The target is a prophage protein from Enterobacteriaceae.

Target sequence: MRDDRFNSLKQEFPGVPDDAADALSSMPELIRAAFFLLSTREYKSTGLDVLNIAADYAEYVAEARYRRKFPEDVSHA

Starting antibody Fv, with heavy (HC) and light (LC) chains each numbered sequentially: VH: QVQLVQSGAEVKKPGASVKVSCKASGYNFAFYFMHWVRQAPGQGLEWMGYIFPIYDLIEYNQKFKDRVTMTRDTSTSTVYMELSSLRSEDTAVYYCARGDSSPFLLPYWGQGTLVTVSS VL: DVVMTQSPLSLPVTLGQPASISCRSSQSLVNDFGDNLLHWFQQRPGQSPRRLIYKASNRASGVPDRFSGSGSGTDFTLKISRVEAEDVGVYYCSQVLHLPITFGGGTKVEIK

Co-folded model of the target and the binder:
Amino acid sequence: MRDDRFNSLKQEFPGVPDDAADALSSMPELIRAAFFLLSTREYKSTGLDVLNIAADYAEYVAEARYRRKFPEDVSHA
Amino acid sequence: QVQLVQSGAEVKKPGASVKVSCKASGYNFAFYFMHWVRQAPGQGLEWMGYIFPIYDLIEYNQKFKDRVTMTRDTSTSTVYMELSSLRSEDTAVYYCARGDSSPFLLPYWGQGTLVTVSS
Amino acid sequence: DVVMTQSPLSLPVTLGQPASISCRSSQSLVNDFGDNLLHWFQQRPGQSPRRLIYKASNRASGVPDRFSGSGSGTDFTLKISRVEAEDVGVYYCSQVLHLPITFGGGTKVEIK
Repeated sequence: MRDDRFNSLKQEFPGVPDDAADALSSMPELIRAAFFLLSTREYKSTGLDVLNIAADYAEYVAEARYRRKFPEDVSHA
Repeated sequence: QVQLVQSGAEVKKPGASVKVSCKASGYNFAFYFMHWVRQAPGQGLEWMGYIFPIYDLIEYNQKFKDRVTMTRDTSTSTVYMELSSLRSEDTAVYYCARGDSSPFLLPYWGQGTLVTVSS
Repeated sequence: DVVMTQSPLSLPVTLGQPASISCRSSQSLVNDFGDNLLHWFQQRPGQSPRRLIYKASNRASGVPDRFSGSGSGTDFTLKISRVEAEDVGVYYCSQVLHLPITFGGGTKVEIK
């Protein structure tokens, strides 16, 4: 289940940085883009999608960092 | 230095398809909207659509939706625009243009790709 | 689609004199936060478009202060206080509030 979720997230973000420092530098751009889109009726649905992407991306990066820090927990799978 | 480098000029016959590439560098590719805008010779600018590469979110101008396909390859930082069933009125320079954190402000444009459709 | 109407279509100007370009939209360009989602682009001969003014009145980075934008709602103006030789080209307004994104027909600025 944890591996299934991580593999699903990894497939959503092909070629996207999974480093925490890179993610934190990029997260404001995702949030500002979502905020802009939500301020405009014709883009509100897209703004909600970008917010969900930001949440999934944060989860992906957090899990990737965990797996690098505790590789024995992953290798037992 | 943000750079958008497009593929070279193409000559096509009516009914064919064309696929134009736009390779991005100097920024985090996935996090910015990429637009396609075309300009027929001696004419103004016409918006074709955008792609948001991080999640493959796409919006097409309805004028083109049955003929245009936008894709991305995040491993090469490249977006593609494919236009099918070409007609002579599709002769134009095709530009990619990157958004910023306000996705539609378009501070950066590619050099343009001339597509000529002739019999 | 939102129709963007520019005037004049051709604007011959003497070097050092002011130029003024009008852009009118068929619908209001004000979003829920009160921003006017109207941008101005410059296209020099043989070049790609370049952003000049965003959100009606904000000068883009690297754009000389002789360029200014004003207006709100449906009526917008781009002004060049003193035209220089490098200002030759076509100027476009664009609205980005409504899909599809649409551009004005352009105003060709040239030195007479």

Every structure and binding outcome described here is a computational prediction, not a measurement.

## Step 1: LC D32S, L97W and L99V

LC Asp32 makes a backbone hydrogen bond with target Ser39, LC Leu97 rests on target Thr40, and LC Leu99 contacts target Glu42 and Tyr43. Versus the starting baseline, this variant is probably a far weaker binder.

The tryptophan and valine each gain a neighbour, but the serine loses the bond to target Ser39, and LC Val96 loses its bond to target Tyr43. Extra packing apparently cannot replace these anchors.

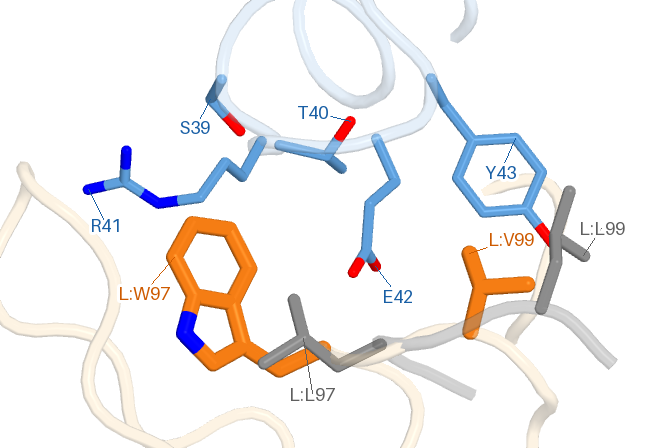
LC L97W and L99V beside target Ser39 to Tyr43, with old side chains gray, new ones orange and target residues blue. Dashes in these pictures mark polar contacts in a single prediction; only those that persist from model to model count as bonds in the text.

## Step 2: HC P103S and LC F33V

HC Pro103 lies against target Ala33, Phe36 and Leu37, and LC Phe33 against target Phe35 and Ser39. In this variant, the predicted interaction is strengthened, and both swaps enter the baseline.

The serine only grazes target Phe36, while the valine keeps target Ser39. Thinner contacts do not explain the gain, though removing proline may let the loop relax.

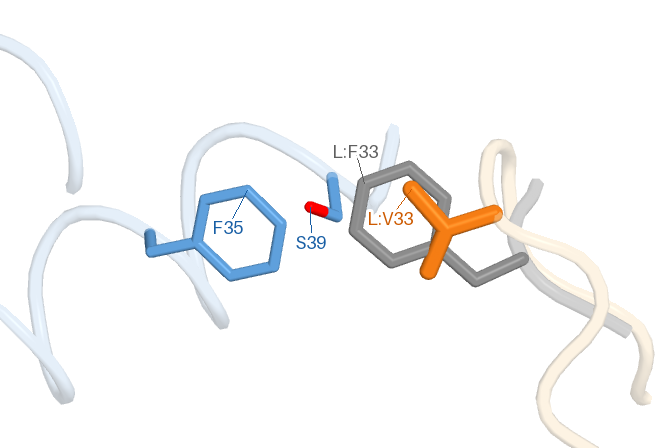
LC F33V beside target Phe35 and Ser39.

## Step 3: HC F104L and LC N31P

HC Phe104 nestles among target Phe36, Leu37 and Tyr43. LC Asn31 touches target Ser39 and hydrogen-bonds to target Thr40. The swaps may render the binder far less potent than the baseline.

Neither replacement holds a lasting contact. Leucine lacks the broad aromatic face and proline cannot donate a hydrogen bond, so either could be responsible.

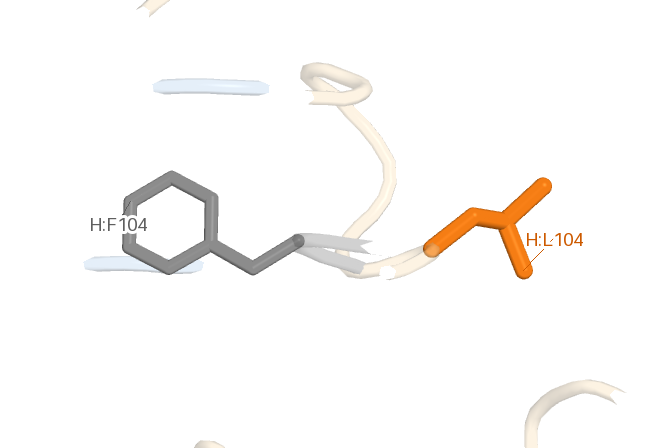
HC F104L, with the old binder laid onto the new pose.

## Step 4: HC S102N and LC N31K

HC Ser102 skims target Arg32 and Phe36, while LC Asn31 bonds to target Thr40. The variant behaves in the model as a compromised binder relative to the baseline.

The new asparagine remains marginal. The lysine bonds to target Ser39 instead, and LC Asp32 and Val33 lose their hold on that residue, suggesting that the longer side chain unsettles its loop.

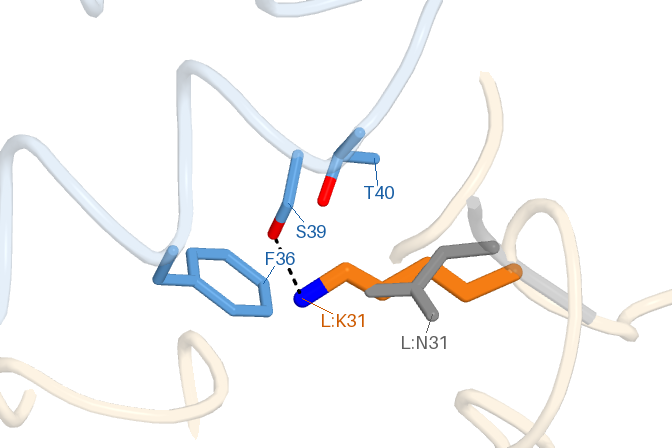
LC N31K beside target Phe36, Ser39 and Thr40.

## Step 5: HC F31D and LC D32P

HC Phe31 packs against target Val16, Ser26, Leu30 and Tyr57. LC Asp32 pairs its backbone bond to target Ser39 with a salt bridge to target Lys44. According to the structural model, the swaps sharply decrease binding.

The new aspartate reaches only target Ser26, and the proline forfeits both polar links. Leaving a hydrophobic patch uncovered probably adds to that cost.

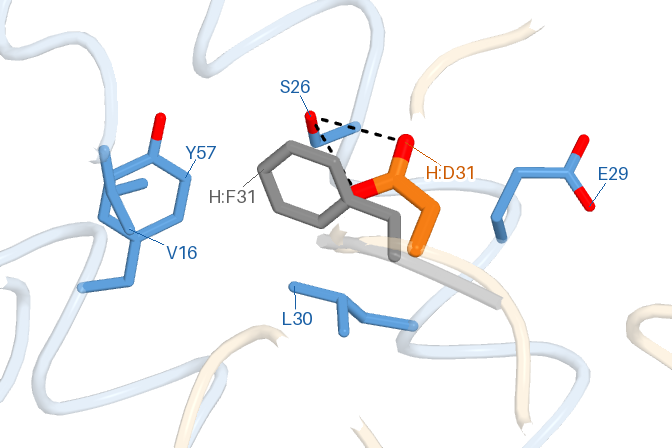
HC F31D among target Val16, Ser26, Glu29, Leu30 and Tyr57.

## Step 6: HC Y55N and F104Y

HC Tyr55 leans on target Glu12 and Ile53, and HC Phe104 on target Phe36, Leu37 and Tyr43. The variant is predicted to bind less strongly than the baseline.

The asparagine retains target Ile53, but the new tyrosine finds no stable partner. Its hydroxyl may be hard to accommodate in that hydrophobic site.

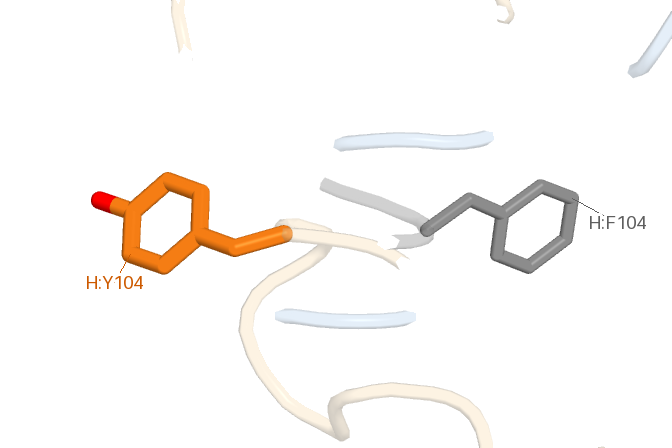
HC F104Y, with the old binder laid onto the new pose.

## Step 7: HC I54F and Y55G

HC Ile54 touches target Phe13, Val16, Leu30 and Ile53, next to HC Tyr55 on target Glu12 and Ile53. Versus the baseline, this variant is probably an equally good binder, and it is not kept.

The glycine makes no steady contact, while the phenylalanine covers target Glu12, Phe13 and Ile53. Either the tyrosine is dispensable or the new ring compensates.

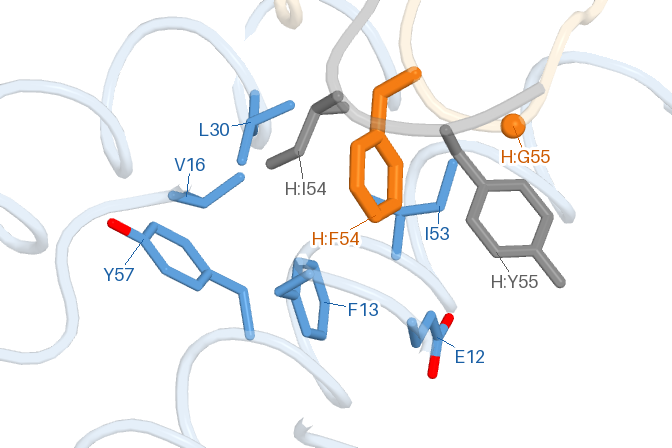
HC I54F and Y55G near target Glu12, Phe13 and Ile53.

## Step 8: HC F31W and Y50F

HC Phe31 covers the patch around target Leu30, while HC Tyr50 just brushes target Tyr43 and Thr46. In this variant, the modelled interaction is greatly weakened.

The tryptophan adds target Phe13 and Ile53, but the new phenylalanine makes no steady contact, and LC His98 loses its bond to target Glu42. The larger ring may shift the pose, or the missing hydroxyl may matter.

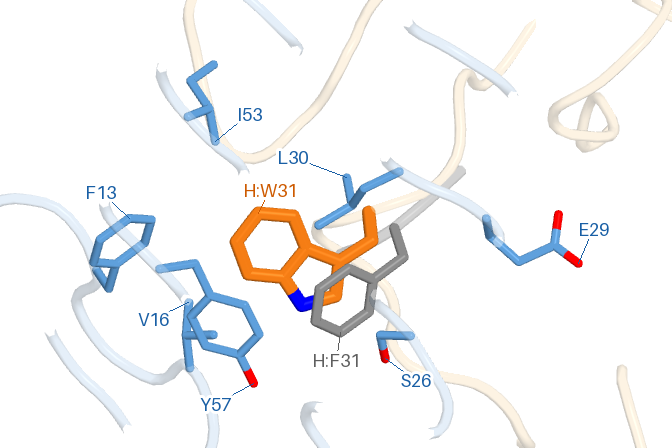
HC F31W among target Phe13, Val16, Leu30, Ile53 and Tyr57.

## Step 9: HC N28T and LC L97A

HC Asn28 hydrogen-bonds to target Ser26, and LC Leu97 rests on target Thr40. The swaps may render the binder more potent, and both join the baseline.

Each replacement makes only glancing contact. Elsewhere, HC Phe31 gains target Phe13, HC Phe33 gains target Val50, and HC Tyr50 settles on target Tyr43. Although other contacts lapse, trimming may let these rings seat better.

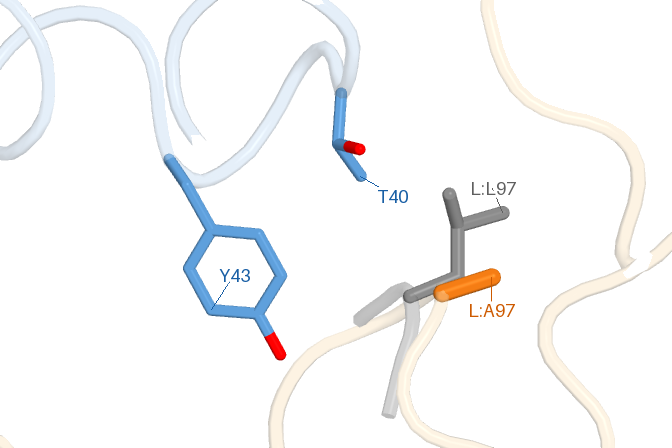
LC L97A beside target Thr40 and Tyr43.

## Step 10: HC L57Y and F104R

HC Leu57 lies on target Asp49, and HC Phe104 occupies the site at target Phe36, Leu37 and Tyr43. The variant behaves in the model as a severely compromised binder.

The tyrosine contacts target Thr46 instead, and the arginine engages nothing consistently. A charged group plausibly suits this hydrophobic site poorly.

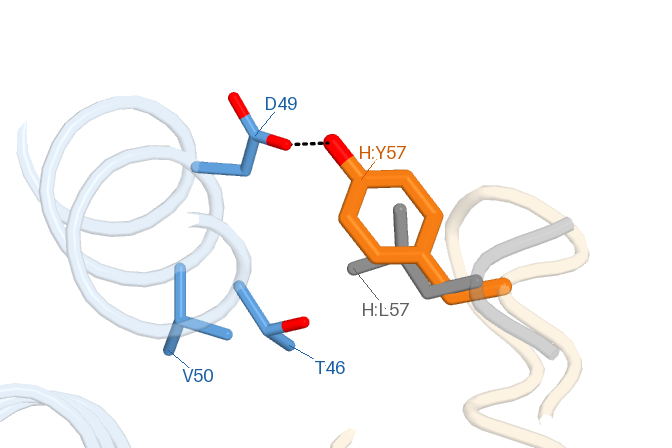
HC L57Y near target Thr46, Asp49 and Val50.

## Step 11: HC F31K and S101W

HC Phe31 spans target Phe13, Val16, Ser26, Leu30 and Tyr57. HC Ser101 bonds to target Glu29 and touches target Ala33. According to the structural model, the swaps greatly decrease binding.

The lysine forms a salt bridge with target Glu29 but abandons the hydrophobic patch. The tryptophan reaches target Arg32 without keeping the serine's bond. An exposed ion pair probably cannot repay these losses.

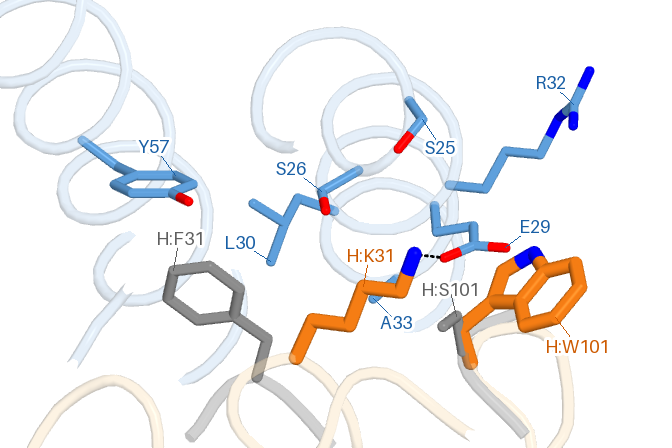
HC F31K and S101W near target Ser26, Glu29, Arg32 and Ala33.

## Step 12: HC I54Y, HC F104W and LC D32H

HC Ile54 touches target Phe13 and Ile53, HC Phe104 sits at target Phe36, Leu37 and Tyr43, and LC Asp32 links target Ser39 and Lys44. The variant is expected to bind less strongly than the baseline.

Both new HC rings keep the old partners, and the tyrosine adds a bond to the target Glu12 backbone. The histidine holds target Ser39 but loses the salt bridge, one plausible cause.

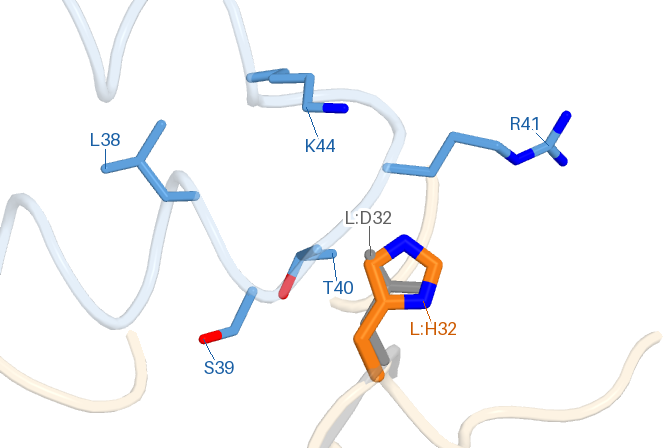
LC D32H beside target Ser39, Thr40 and Lys44.

## Step 13: HC S101W and LC L37K

HC Ser101 contacts target Glu29 and Ala33, while LC Leu37 packs against target Phe36 and Thr40. Versus the baseline, this variant is probably a much weaker binder.

The tryptophan's backbone bonds to target Glu29 and Ala33, yet HC Tyr50 leaves target Tyr43, as in step 11. The lysine keeps only target Phe36. Crowding, or charge beside an aromatic ring, may be responsible.

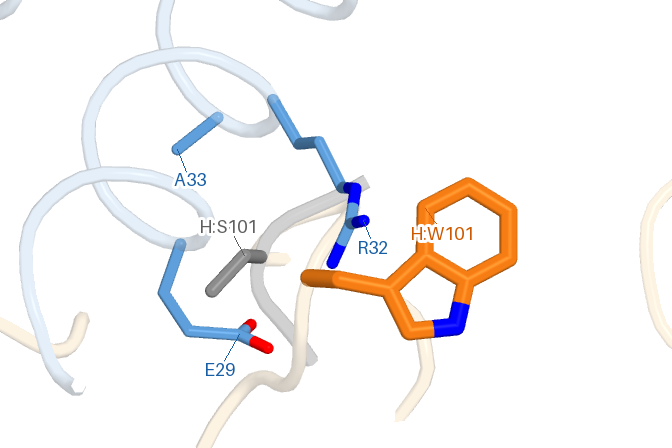
HC S101W beside target Glu29, Arg32 and Ala33.

## Step 14: HC I54V, Y55G and L105G

HC Ile54 touches target Phe13 and Ile53, HC Tyr55 bonds to target Glu12 and leans on Ile53, and HC Leu105 has no regular partner. In this variant, the predicted interaction is strengthened, and all three swaps enter the baseline.

The valine keeps both partners, while the glycines make little or no contact. HC Asp100 no longer lies close to target Glu29, so added flexibility may relieve repulsion between them.

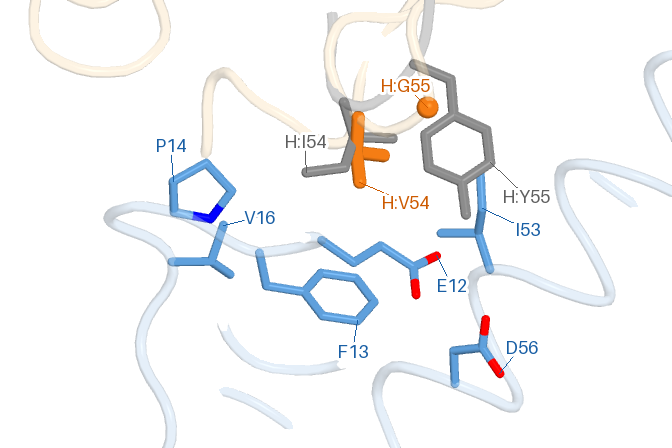
HC I54V and Y55G near target Glu12, Phe13 and Ile53.

## Step 15: HC F33W, LC L37Q and LC L99F

HC Phe33 packs on target Leu37, Thr46 and Val50, LC Leu37 on target Phe36 and Thr40, and LC Leu99 on target Tyr43. The swaps may render the binder far less potent than the baseline.

The replacements lose target Val50, Thr40 and Tyr43 respectively, and LC Asn31 also releases target Thr40. The original shapes seem to fit better.

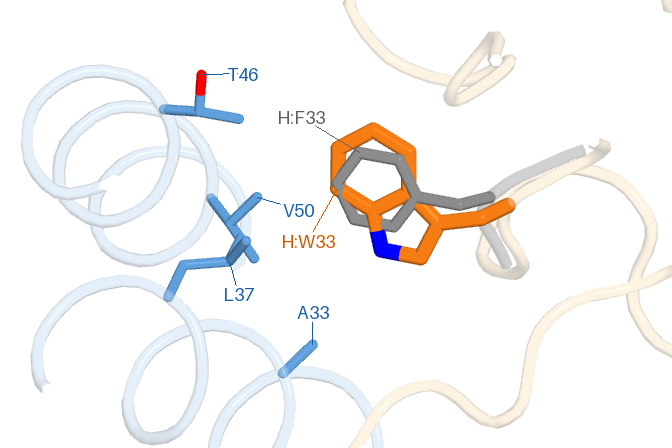
HC F33W beside target Ala33, Leu37, Thr46 and Val50.

## What the target favors

The best design, from step 14, has a confidently modelled interface and is predicted to bind far better than the start.

Final sequence: VH: QVQLVQSGAEVKKPGASVKVSCKASGYTFAFYFMHWVRQAPGQGLEWMGYIFPVGDLIEYNQKFKDRVTMTRDTSTSTVYMELSSLRSEDTAVYYCARGDSSSFGLPYWGQGTLVTVSS VL: DVVMTQSPLSLPVTLGQPASISCRSSQSLVNDVGDNLLHWFQQRPGQSPRRLIYKASNRASGVPDRFSGSGSGTDFTLKISRVEAEDVGVYYCSQVAHLPITFGGGTKVEIK

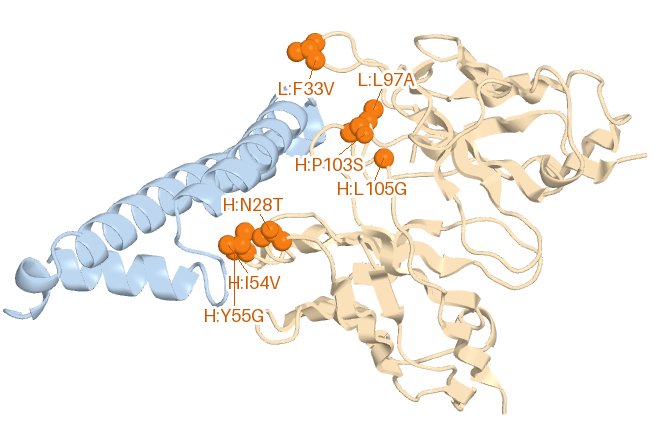
The final complex, with the target pale blue, the binder pale orange and changed side chains as orange spheres.

The predictions favor phenylalanine at three sites: HC 31 over target Phe13, Val16, Leu30 and Tyr57; HC 33 against target Leu37 and Val50; and HC 104 among target Phe36, Leu37 and Tyr43. HC Phe52, HC Val54, LC Leu37 and LC Leu99 extend the hydrophobic cover.

Compact polar residues supply the anchors: HC Ser101 to target Glu29, LC Asn31 to target Thr40, and LC Asp32 to target Ser39 and Lys44. Backbone bonds to target Glu42 and Tyr43 also persist.

Around this core, the models favor smaller side chains at HC 55, HC 105, LC 33 and LC 97. They disfavor charges at the hydrophobic sites, prolines at the LC anchors and tryptophans added for bulk. Because every step combines swaps, these preferences remain inferences.